# Side-chain edits in a minibinder against a plant ankyrin repeat protein

The target was an ankyrin repeat protein from the plant order Poales, or possibly one domain of it. Its binding site was a largely nonpolar patch of helix and loop, bordered by charged side chains.

Target sequence: MQLAVIWNMLDVVKVLLEHDPSLGYLVSSKTNAPLLVSAAYRGNVEVAQEILNHCPDAPICNPDGWTMLHEAVFSRQEEFVDYILRTRYLHKLINMRDKDGDTALHIAVLKCDAKMVCALLAQKATNLTVANNKGALPENMLTCNTEQAKTLNWV

Starting sequence of the 69-residue binder: SPMTPREKAFELIREVIRALIEAERQGNEGIADEIKALLRNQELDVDDPRSVAEFARELNKLVEKLNAQ

Co-folded model of the target and the binder:
Amino acid sequence: MQLAVIWNMLDVVKVLLEHDPSLGYLVSSKTNAPLLVSAAYRGNVEVAQEILNHCPDAPICNPDGWTMLHEAVFSRQEEFVDYILRTRYLHKLINMRDKDGDTALHIAVLKCDAKMVCALLAQKATNLTVANNKGALPENMLTCNTEQAKTLNWV
Amino acid sequence: SPMTPREKAFELIREVIRALIEAERQGNEGIADEIKALLRNQELDVDDPRSVAEFARELNKLVEKLNAQ
């Protein structure tokens, strides 16, 4: 099951879930990542859709709060982010905080990914007033006109 | 020091965030929705000075409406 999700083997995933739906709840013994986070890492949208079709309550995050949206943003998986943002019942992910209190928007800003930042900002559900565990708002992490900002390495 | 097009683009993104926060504070959903439409329709290219300039012009119009409230 894990390999089929990672390698985008959609027909294999379908057969496995038809045979045993409980496979949709597997967690990697190596990374503790649920299948949906692994799909987000690789950008495997149709695999994620298949898992959620069979298992609507499948785990959406690692034990430390790292969601499939955090992973898709971190891994620059634009199609997977677009899938989440177009899928209304997944909008609960938009403001979820990881172990550092970071939302997906904090991650996009930290990675200096302007396209990803704009996509998240365009969402009605995006809360711009969520501070991380260091008290930083996403706007505080966008820097250009301060002495500190001039030393930042932007991608 | 002069700002590069990329530095200017990230400054515009900060201005977008401030404008969205202000629109929420005013309860002005109309201007907030226009700013979000700008983000979707104008695909800001941080390495293209023309893209940055066009985005800045459209954002300034919306910010002026917001400040007139």

Helix 1 of the binder laid Phe10, Ile13, Ile17, Leu20 and Ile21 across a target surface that included Ala114, Leu121, Leu128 and Leu142. Helix 2 placed Lys36, Leu39 and Arg40 around target Ala122. Each round edited the best design so far, called the template, and was compared with it. All structures and outcomes were computed predictions, untested by experiment.

## Round 1: Asn41→Thr

In the Asn41→Thr variant, the predicted interaction with the target was strengthened. Neither side chain made a lasting target contact from this helix 2 position, so the contacts did not explain the gain. Thr41 entered the template.

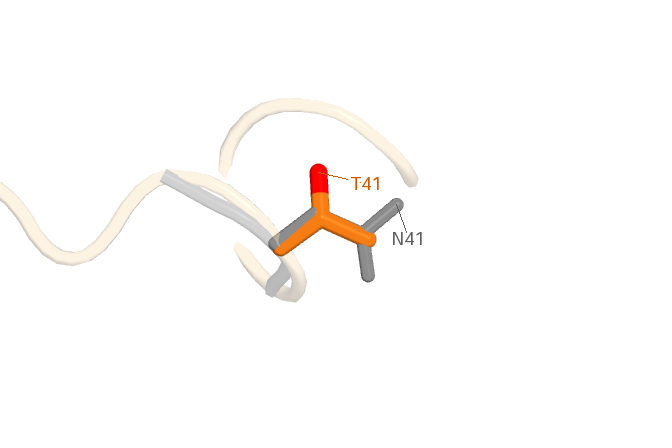
Asn41→Thr, with the old side chain gray and the new one orange; target residues, blue in close-ups, were too distant to draw here. Here and below, any dashes link polar atoms that lie close in one sampled model; the text goes by what most predictions agree on, which may be fewer bonds.

## Round 2: Ile17→Val and Arg18→Leu

Carrying Ile17→Val and Arg18→Leu, the binder was greatly impaired in predicted binding, and the template was retained. In helix 1, the smaller Val17 still met target Leu121 and Glu139, but uncharged Leu18 lost the salt bridge to Glu139. Binder Phe10 also left target Ala114, and binder Arg14 lost its hydrogen bond to the target backbone. A new salt bridge from binder Glu43 to target Lys115 evidently did not compensate.

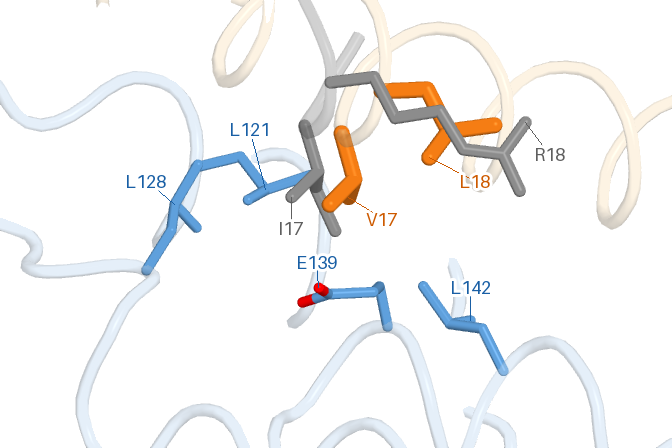
Ile17→Val and Arg18→Leu beside target Leu121, Glu139 and Leu142.

## Round 3: Arg18→Gln and Ile21→Arg

When Arg18→Gln and Ile21→Arg were introduced, the modelled complex was about as tight as before, and neither was kept. Gln18 only grazed target Glu139, while Arg21, one helical turn along, formed a salt bridge to it and maintained the contact with target Leu128. One arginine may have stood in for the other.

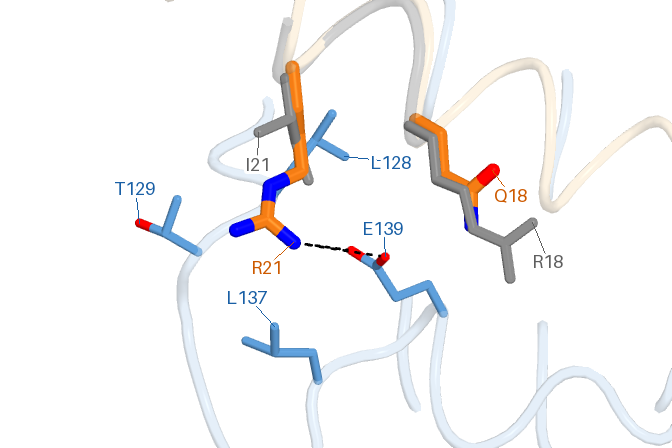
Arg18→Gln and Ile21→Arg near target Leu128, Leu137 and Glu139.

## Round 4: Ile17→Val and Glu43→Ile

Set against the template, Ile17→Val with Glu43→Ile was predicted to bind worse and was dropped. Val17 again touched target Leu121 and Glu139, and binder loop position 43 had no stable partner before or after. Valine, one carbon smaller, may have filled the space less well, although it was never tried alone.

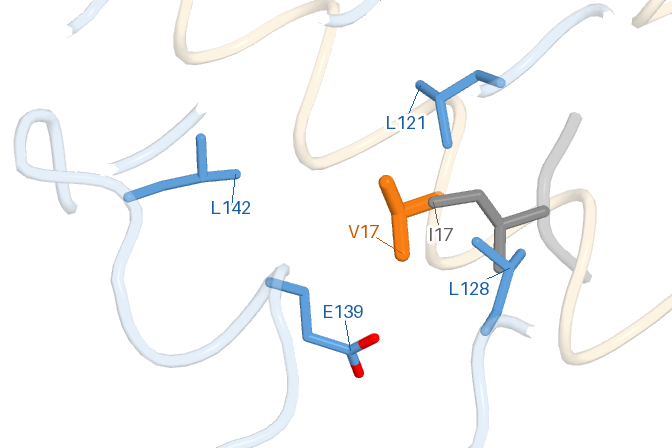
Ile17→Val among target Leu121, Leu128, Glu139 and Leu142.

## Round 5: Ile21→Arg

With Ile21→Arg, the binder was expected to bind about as tightly, so the template stood. Arginine lay against target Leu128, as isoleucine had, and added a salt bridge to target Glu139. Binder Asp33 also paired with target Lys124. Such pairs may yield little because charged groups must give up water to form them.

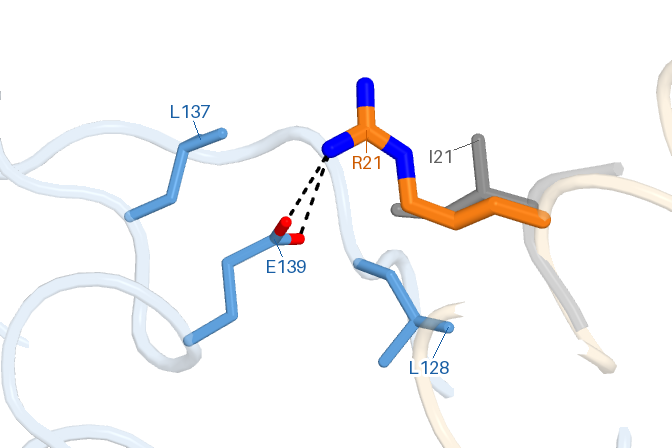
Ile21→Arg with target Leu128, Leu137 and Glu139.

## Round 6: Lys36→Trp

In the Lys36→Trp variant, the computed interaction was severely weakened, and the edit was discarded. Lys36 had rested on target Ala122 from helix 2, whereas the variant could not be placed reliably on the target. A rigid, bulky ring may not have fitted where a flexible chain had.

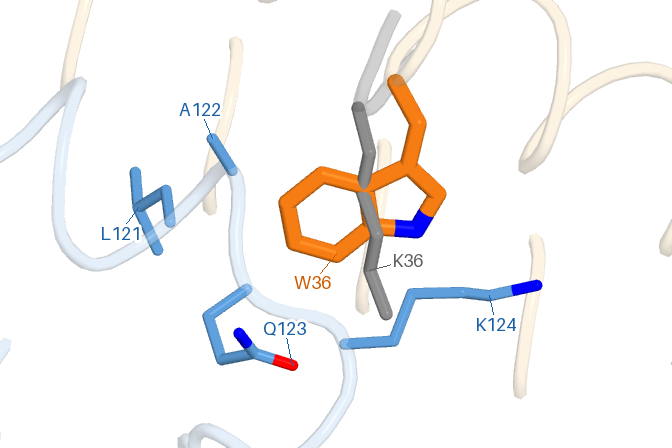
Lys36→Trp beside target Leu121, Ala122, Gln123 and Lys124.

## Round 7: Arg14→Lys and Val46→Ala

Carrying Arg14→Lys and Val46→Ala, the binder was impaired in predicted binding, and neither edit was retained. In helix 1, Lys14 kept the charge and the packing against target Leu142, but lost arginine's hydrogen bond to that residue's backbone. Binder loop position 46 only brushed target Ala114 in either form. Binder Ile13 traded target Leu142 for Val117, and new loop contacts with target Lys115 and Cys118 did not offset the losses.

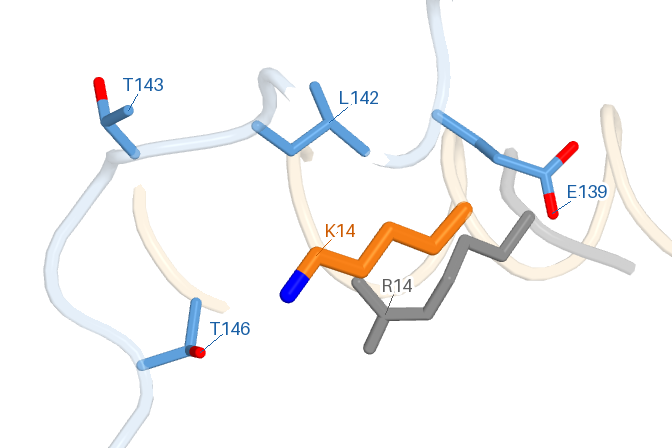
Arg14→Lys near target Glu139, Leu142, Thr143 and Thr146.

## Round 8: Ile17→Tyr and Lys36→Ala

When Ile17→Tyr and Lys36→Ala were introduced, predicted affinity was essentially no different, and the template remained. Tyr17 kept isoleucine's partners, reached target Leu105, Leu128 and Pro138, and hydrogen-bonded to the Leu128 backbone. Ala36 still touched target Ala122, and salt bridges formed elsewhere to target Lys115 and Lys124. The added contacts brought no net benefit, though one edit could have masked the other.

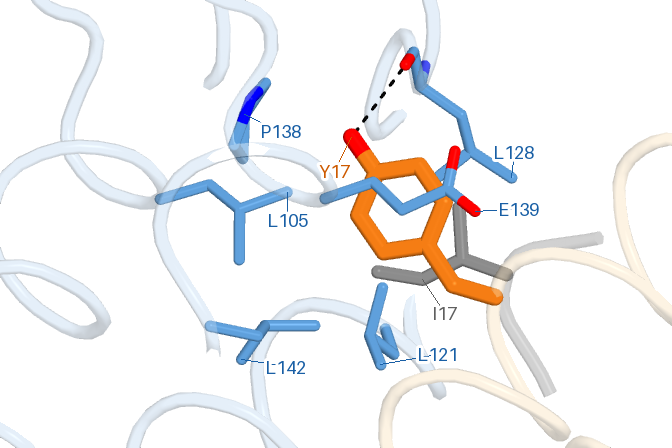
Ile17→Tyr among target Leu105, Leu121, Leu128, Pro138 and Glu139.

## Round 9: Leu20→Ile

Compared with the template, Leu20→Ile was roughly equivalent in computed binding and was not adopted. Both isomers leaned on target Leu128 from helix 1, suggesting that this nonpolar contact tolerated a change in branching.

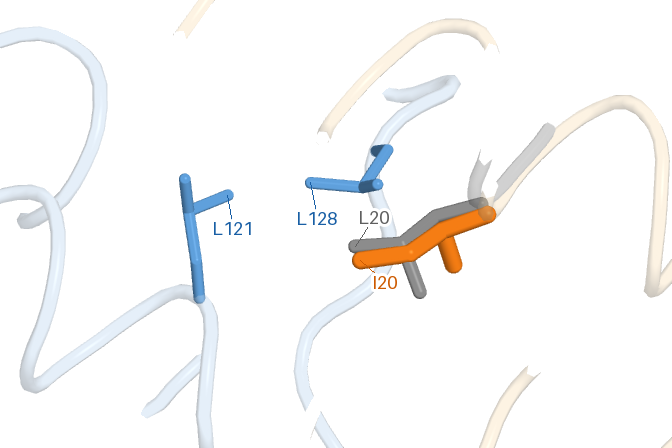
Leu20→Ile beside target Leu121 and Leu128.

## Round 10: Arg14→Lys and Glu43→Val

With Arg14→Lys and Glu43→Val, the binder was expected to bind less tightly, and both were set aside. Loop position 43 had no persistent target contact either way, while Lys14 again lacked the hydrogen bond to the backbone of target Leu142. The repeated loss suggested that arginine's longer reach and guanidinium group mattered, although both lysine variants carried a second edit.

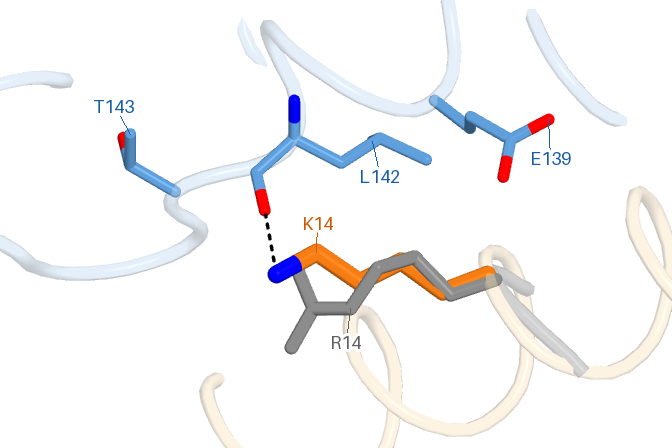
Arg14→Lys with target Glu139, Leu142 and Thr143.

## Round 11: Arg6→Tyr and Ile13→Met

In the variant with Arg6→Tyr and Ile13→Met, the predicted interaction was greatly weakened, leaving the template in place. In helix 1, Arg6 had hydrogen-bonded to the backbone of target Cys112, and Ile13 had sat against target Ala114, Cys118 and Leu142. No dependable binding arrangement emerged. Losing either the long hydrogen-bond donor or the compact branched side chain could have been responsible.

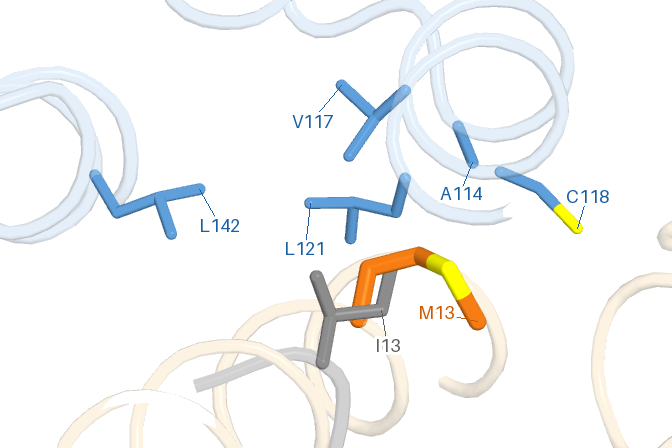
Ile13→Met among target Ala114, Val117, Cys118 and Leu142.

## Round 12: Leu12→Val

Carrying Leu12→Val, the binder was practically unchanged in predicted binding, and Leu12 stayed. Neither residue engaged the target consistently from this helix 1 position. Contacts gained between binder Glu7 and target Asn145, and between binder Lys36 and target Gln123, made no evident difference.

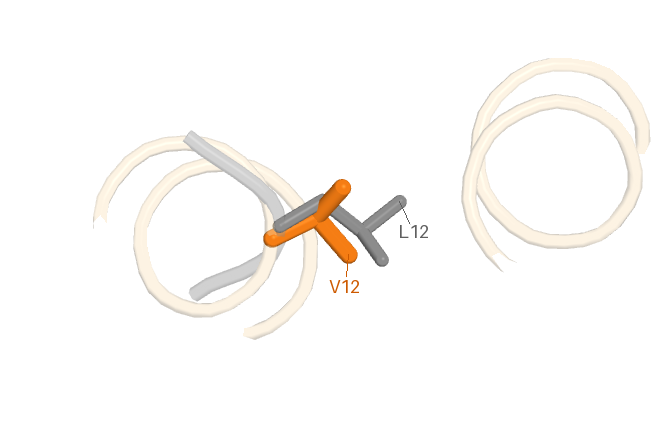
Leu12→Val, with no target residue near enough to draw.

## Round 13: Arg40→Asn

When Arg40→Asn was introduced, the modelled complex was weaker, and the edit was dropped. From helix 2, Arg40 had both pressed against target Ala122 and hydrogen-bonded to its backbone, whereas Asn40 scarcely reached it. Asparagine can also donate hydrogen bonds, but was probably too short to do so here.

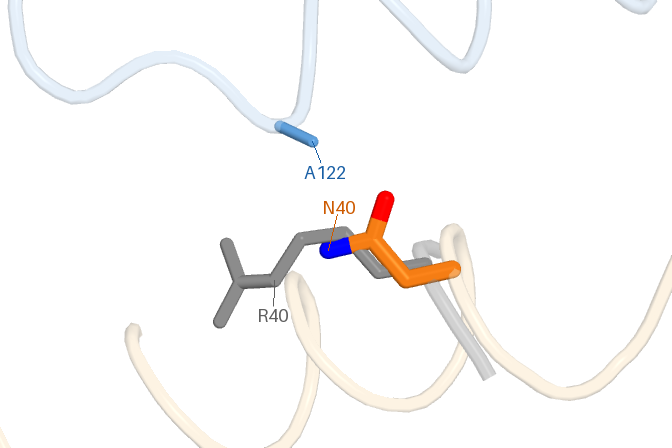
Arg40→Asn beside target Ala122.

## Round 14: Arg14→Met and Arg40→Trp

Relative to the template, Arg14→Met with Arg40→Trp was predicted to bind far worse and was rejected. The arginines had tied the two helices to the target backbone at Leu142 and Ala122, and the variant's position on the target was uncertain. The largely nonpolar replacements probably could not reproduce those hydrogen bonds, though their separate costs were unresolved.

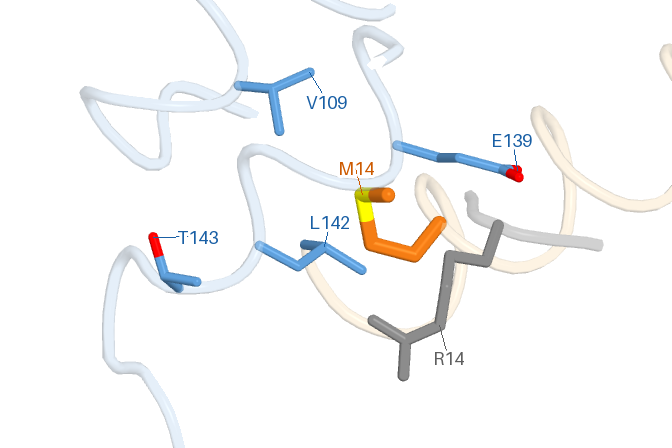
Arg14→Met near target Val109, Glu139, Leu142 and Thr143.

## Round 15: Leu39→Tyr and Arg40→Gln

With Leu39→Tyr and Arg40→Gln, the binder was expected to bind much less tightly, and neither edit advanced. Leu39 of helix 2 had nestled against target Cys118, Leu121 and Ala122, and the variant gave no trustworthy complex. Tyrosine may have crowded that patch, while glutamine, like asparagine, may have fallen short of the Ala122 backbone.

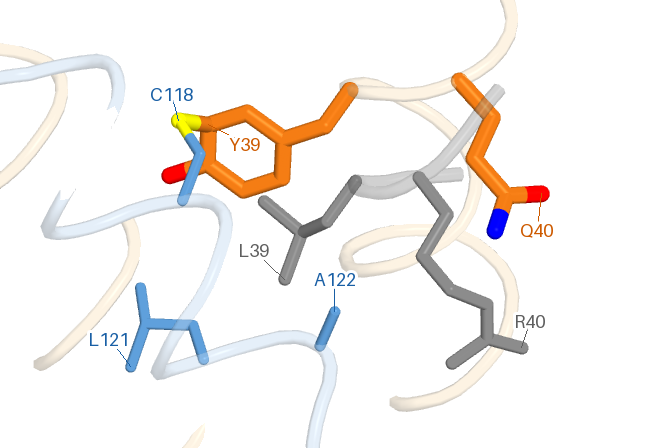
Leu39→Tyr and Arg40→Gln with target Cys118, Leu121 and Ala122.

## Round 16: Val16→Ala and Arg18→Val

In the variant with Val16→Ala and Arg18→Val, the computed interaction was sharply weakened, and the template was kept. In helix 1, Val16 had lightly touched target Leu121, and Arg18 had paired with target Glu139. The variant's contacts could not be established. As in round 2, a partner for Glu139 was removed without replacement, a plausible but unisolated cause.

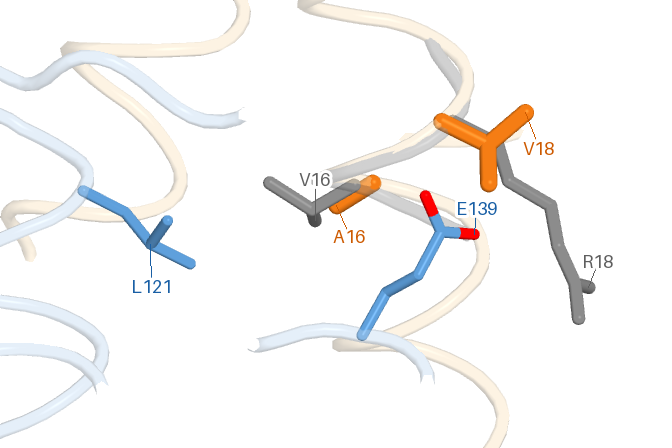
Val16→Ala and Arg18→Val, laid onto the template's pose, near target Leu121 and Glu139.

## Round 17: Ile21→Arg and Lys36→Arg

Carrying Ile21→Arg and Lys36→Arg, the binder was greatly improved in predicted binding, and both edits joined Thr41 in the template. Arg21 stayed on target Leu128 and formed a salt bridge to target Glu139, while Arg36 extended lysine's contact with target Ala122 to Lys124. Because Ile21→Arg alone had been neutral, the gain appeared to require Arg36, by itself or together with Arg21. Lysine and arginine share a charge, so reach or shape probably made the difference.

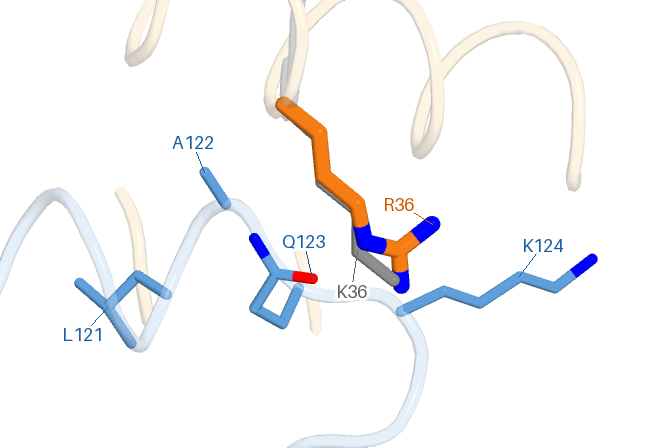
Lys36→Arg beside target Leu121, Ala122, Gln123 and Lys124.

## Round 18: Phe10→Ala and Ile13→Val

When Phe10→Ala and Ile13→Val were introduced, the predicted complex was weaker, and both were discarded. The larger helix 1 residues had together covered target Cys112, Ala114, Cys118 and Leu142. The binder now shifted, bringing both positions against target Trp154, with Val13 also meeting target Val117 and Leu142. New contacts, including a hydrogen bond from binder Arg6 to the Trp154 backbone, apparently could not replace the lost nonpolar fit.

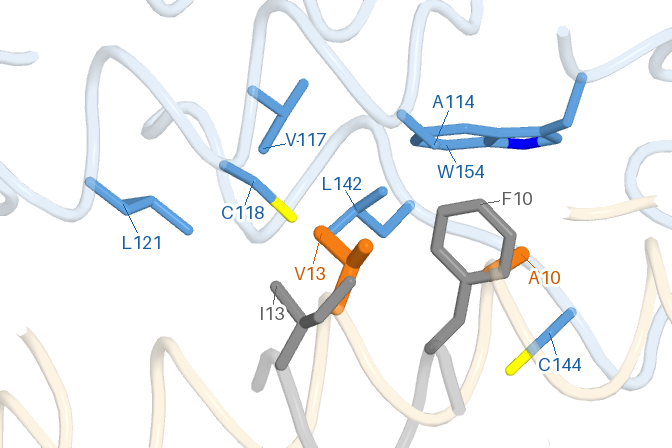
Phe10→Ala and Ile13→Val among target Ala114, Val117, Cys118, Leu142 and Trp154.

## Round 19: Glu43→Pro

Against the template, Glu43→Pro was about equivalent in predicted binding and was not taken up. Neither residue held a target contact, although neighboring binder Leu44 gained one with target Cys118. The loop seemed to tolerate both the lost charge and proline's restricted backbone.

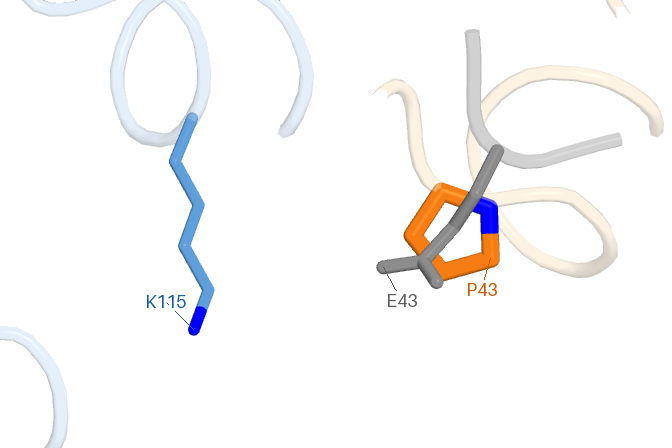
Glu43→Pro near target Lys115.

## The final design

The best design came from round 17, carried Ile21→Arg, Lys36→Arg and Asn41→Thr, and was predicted to bind far better than the start. Its confidently modelled interface included a salt bridge from binder Glu29 to target Lys124. Binder Arg14 still lay against target Leu142, but its hydrogen bond and the salt bridge of binder Arg18 were no longer among the main contacts.

Final sequence: SPMTPREKAFELIREVIRALREAERQGNEGIADEIRALLRTQELDVDDPRSVAEFARELNKLVEKLNAQ

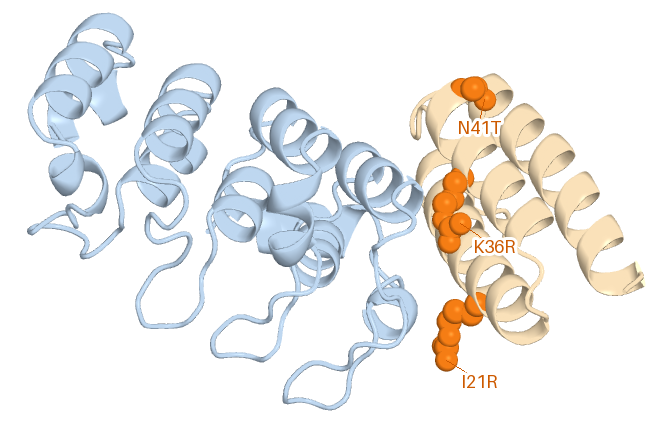
The final complex, with the target pale blue, the binder pale orange and the side chains that differ from the start as orange spheres.

## What this target wants from a binder

The predictions favored a nonpolar core of binder Phe10, Ile13, Ile17, Leu20 and Leu39 over target Ala114, Cys118, Leu121, Leu128 and Leu142. Position 20 accepted isoleucine, and position 17 accepted tyrosine alongside Ala36.

Around that core they favored arginines: at binder positions 6, 14 and 40, within reach of the target backbone at Cys112, Leu142 and Ala122; at 18 or 21, facing target Glu139; and at 36, in the company of Arg21, against target Ala122 and Lys124. Binder Thr41 helped for no visible reason, while positions 12 and 43 each tolerated a lone edit.

They disfavored tryptophan at 36 and asparagine at 40. On the less certain evidence of paired edits, they also disfavored shrinking the core, placing tyrosine at 39 or methionine at 13, replacing Arg6 or Arg14, and leaving target Glu139 without a positive partner. Extra contacts or salt bridges alone were no reliable sign of tighter predicted binding.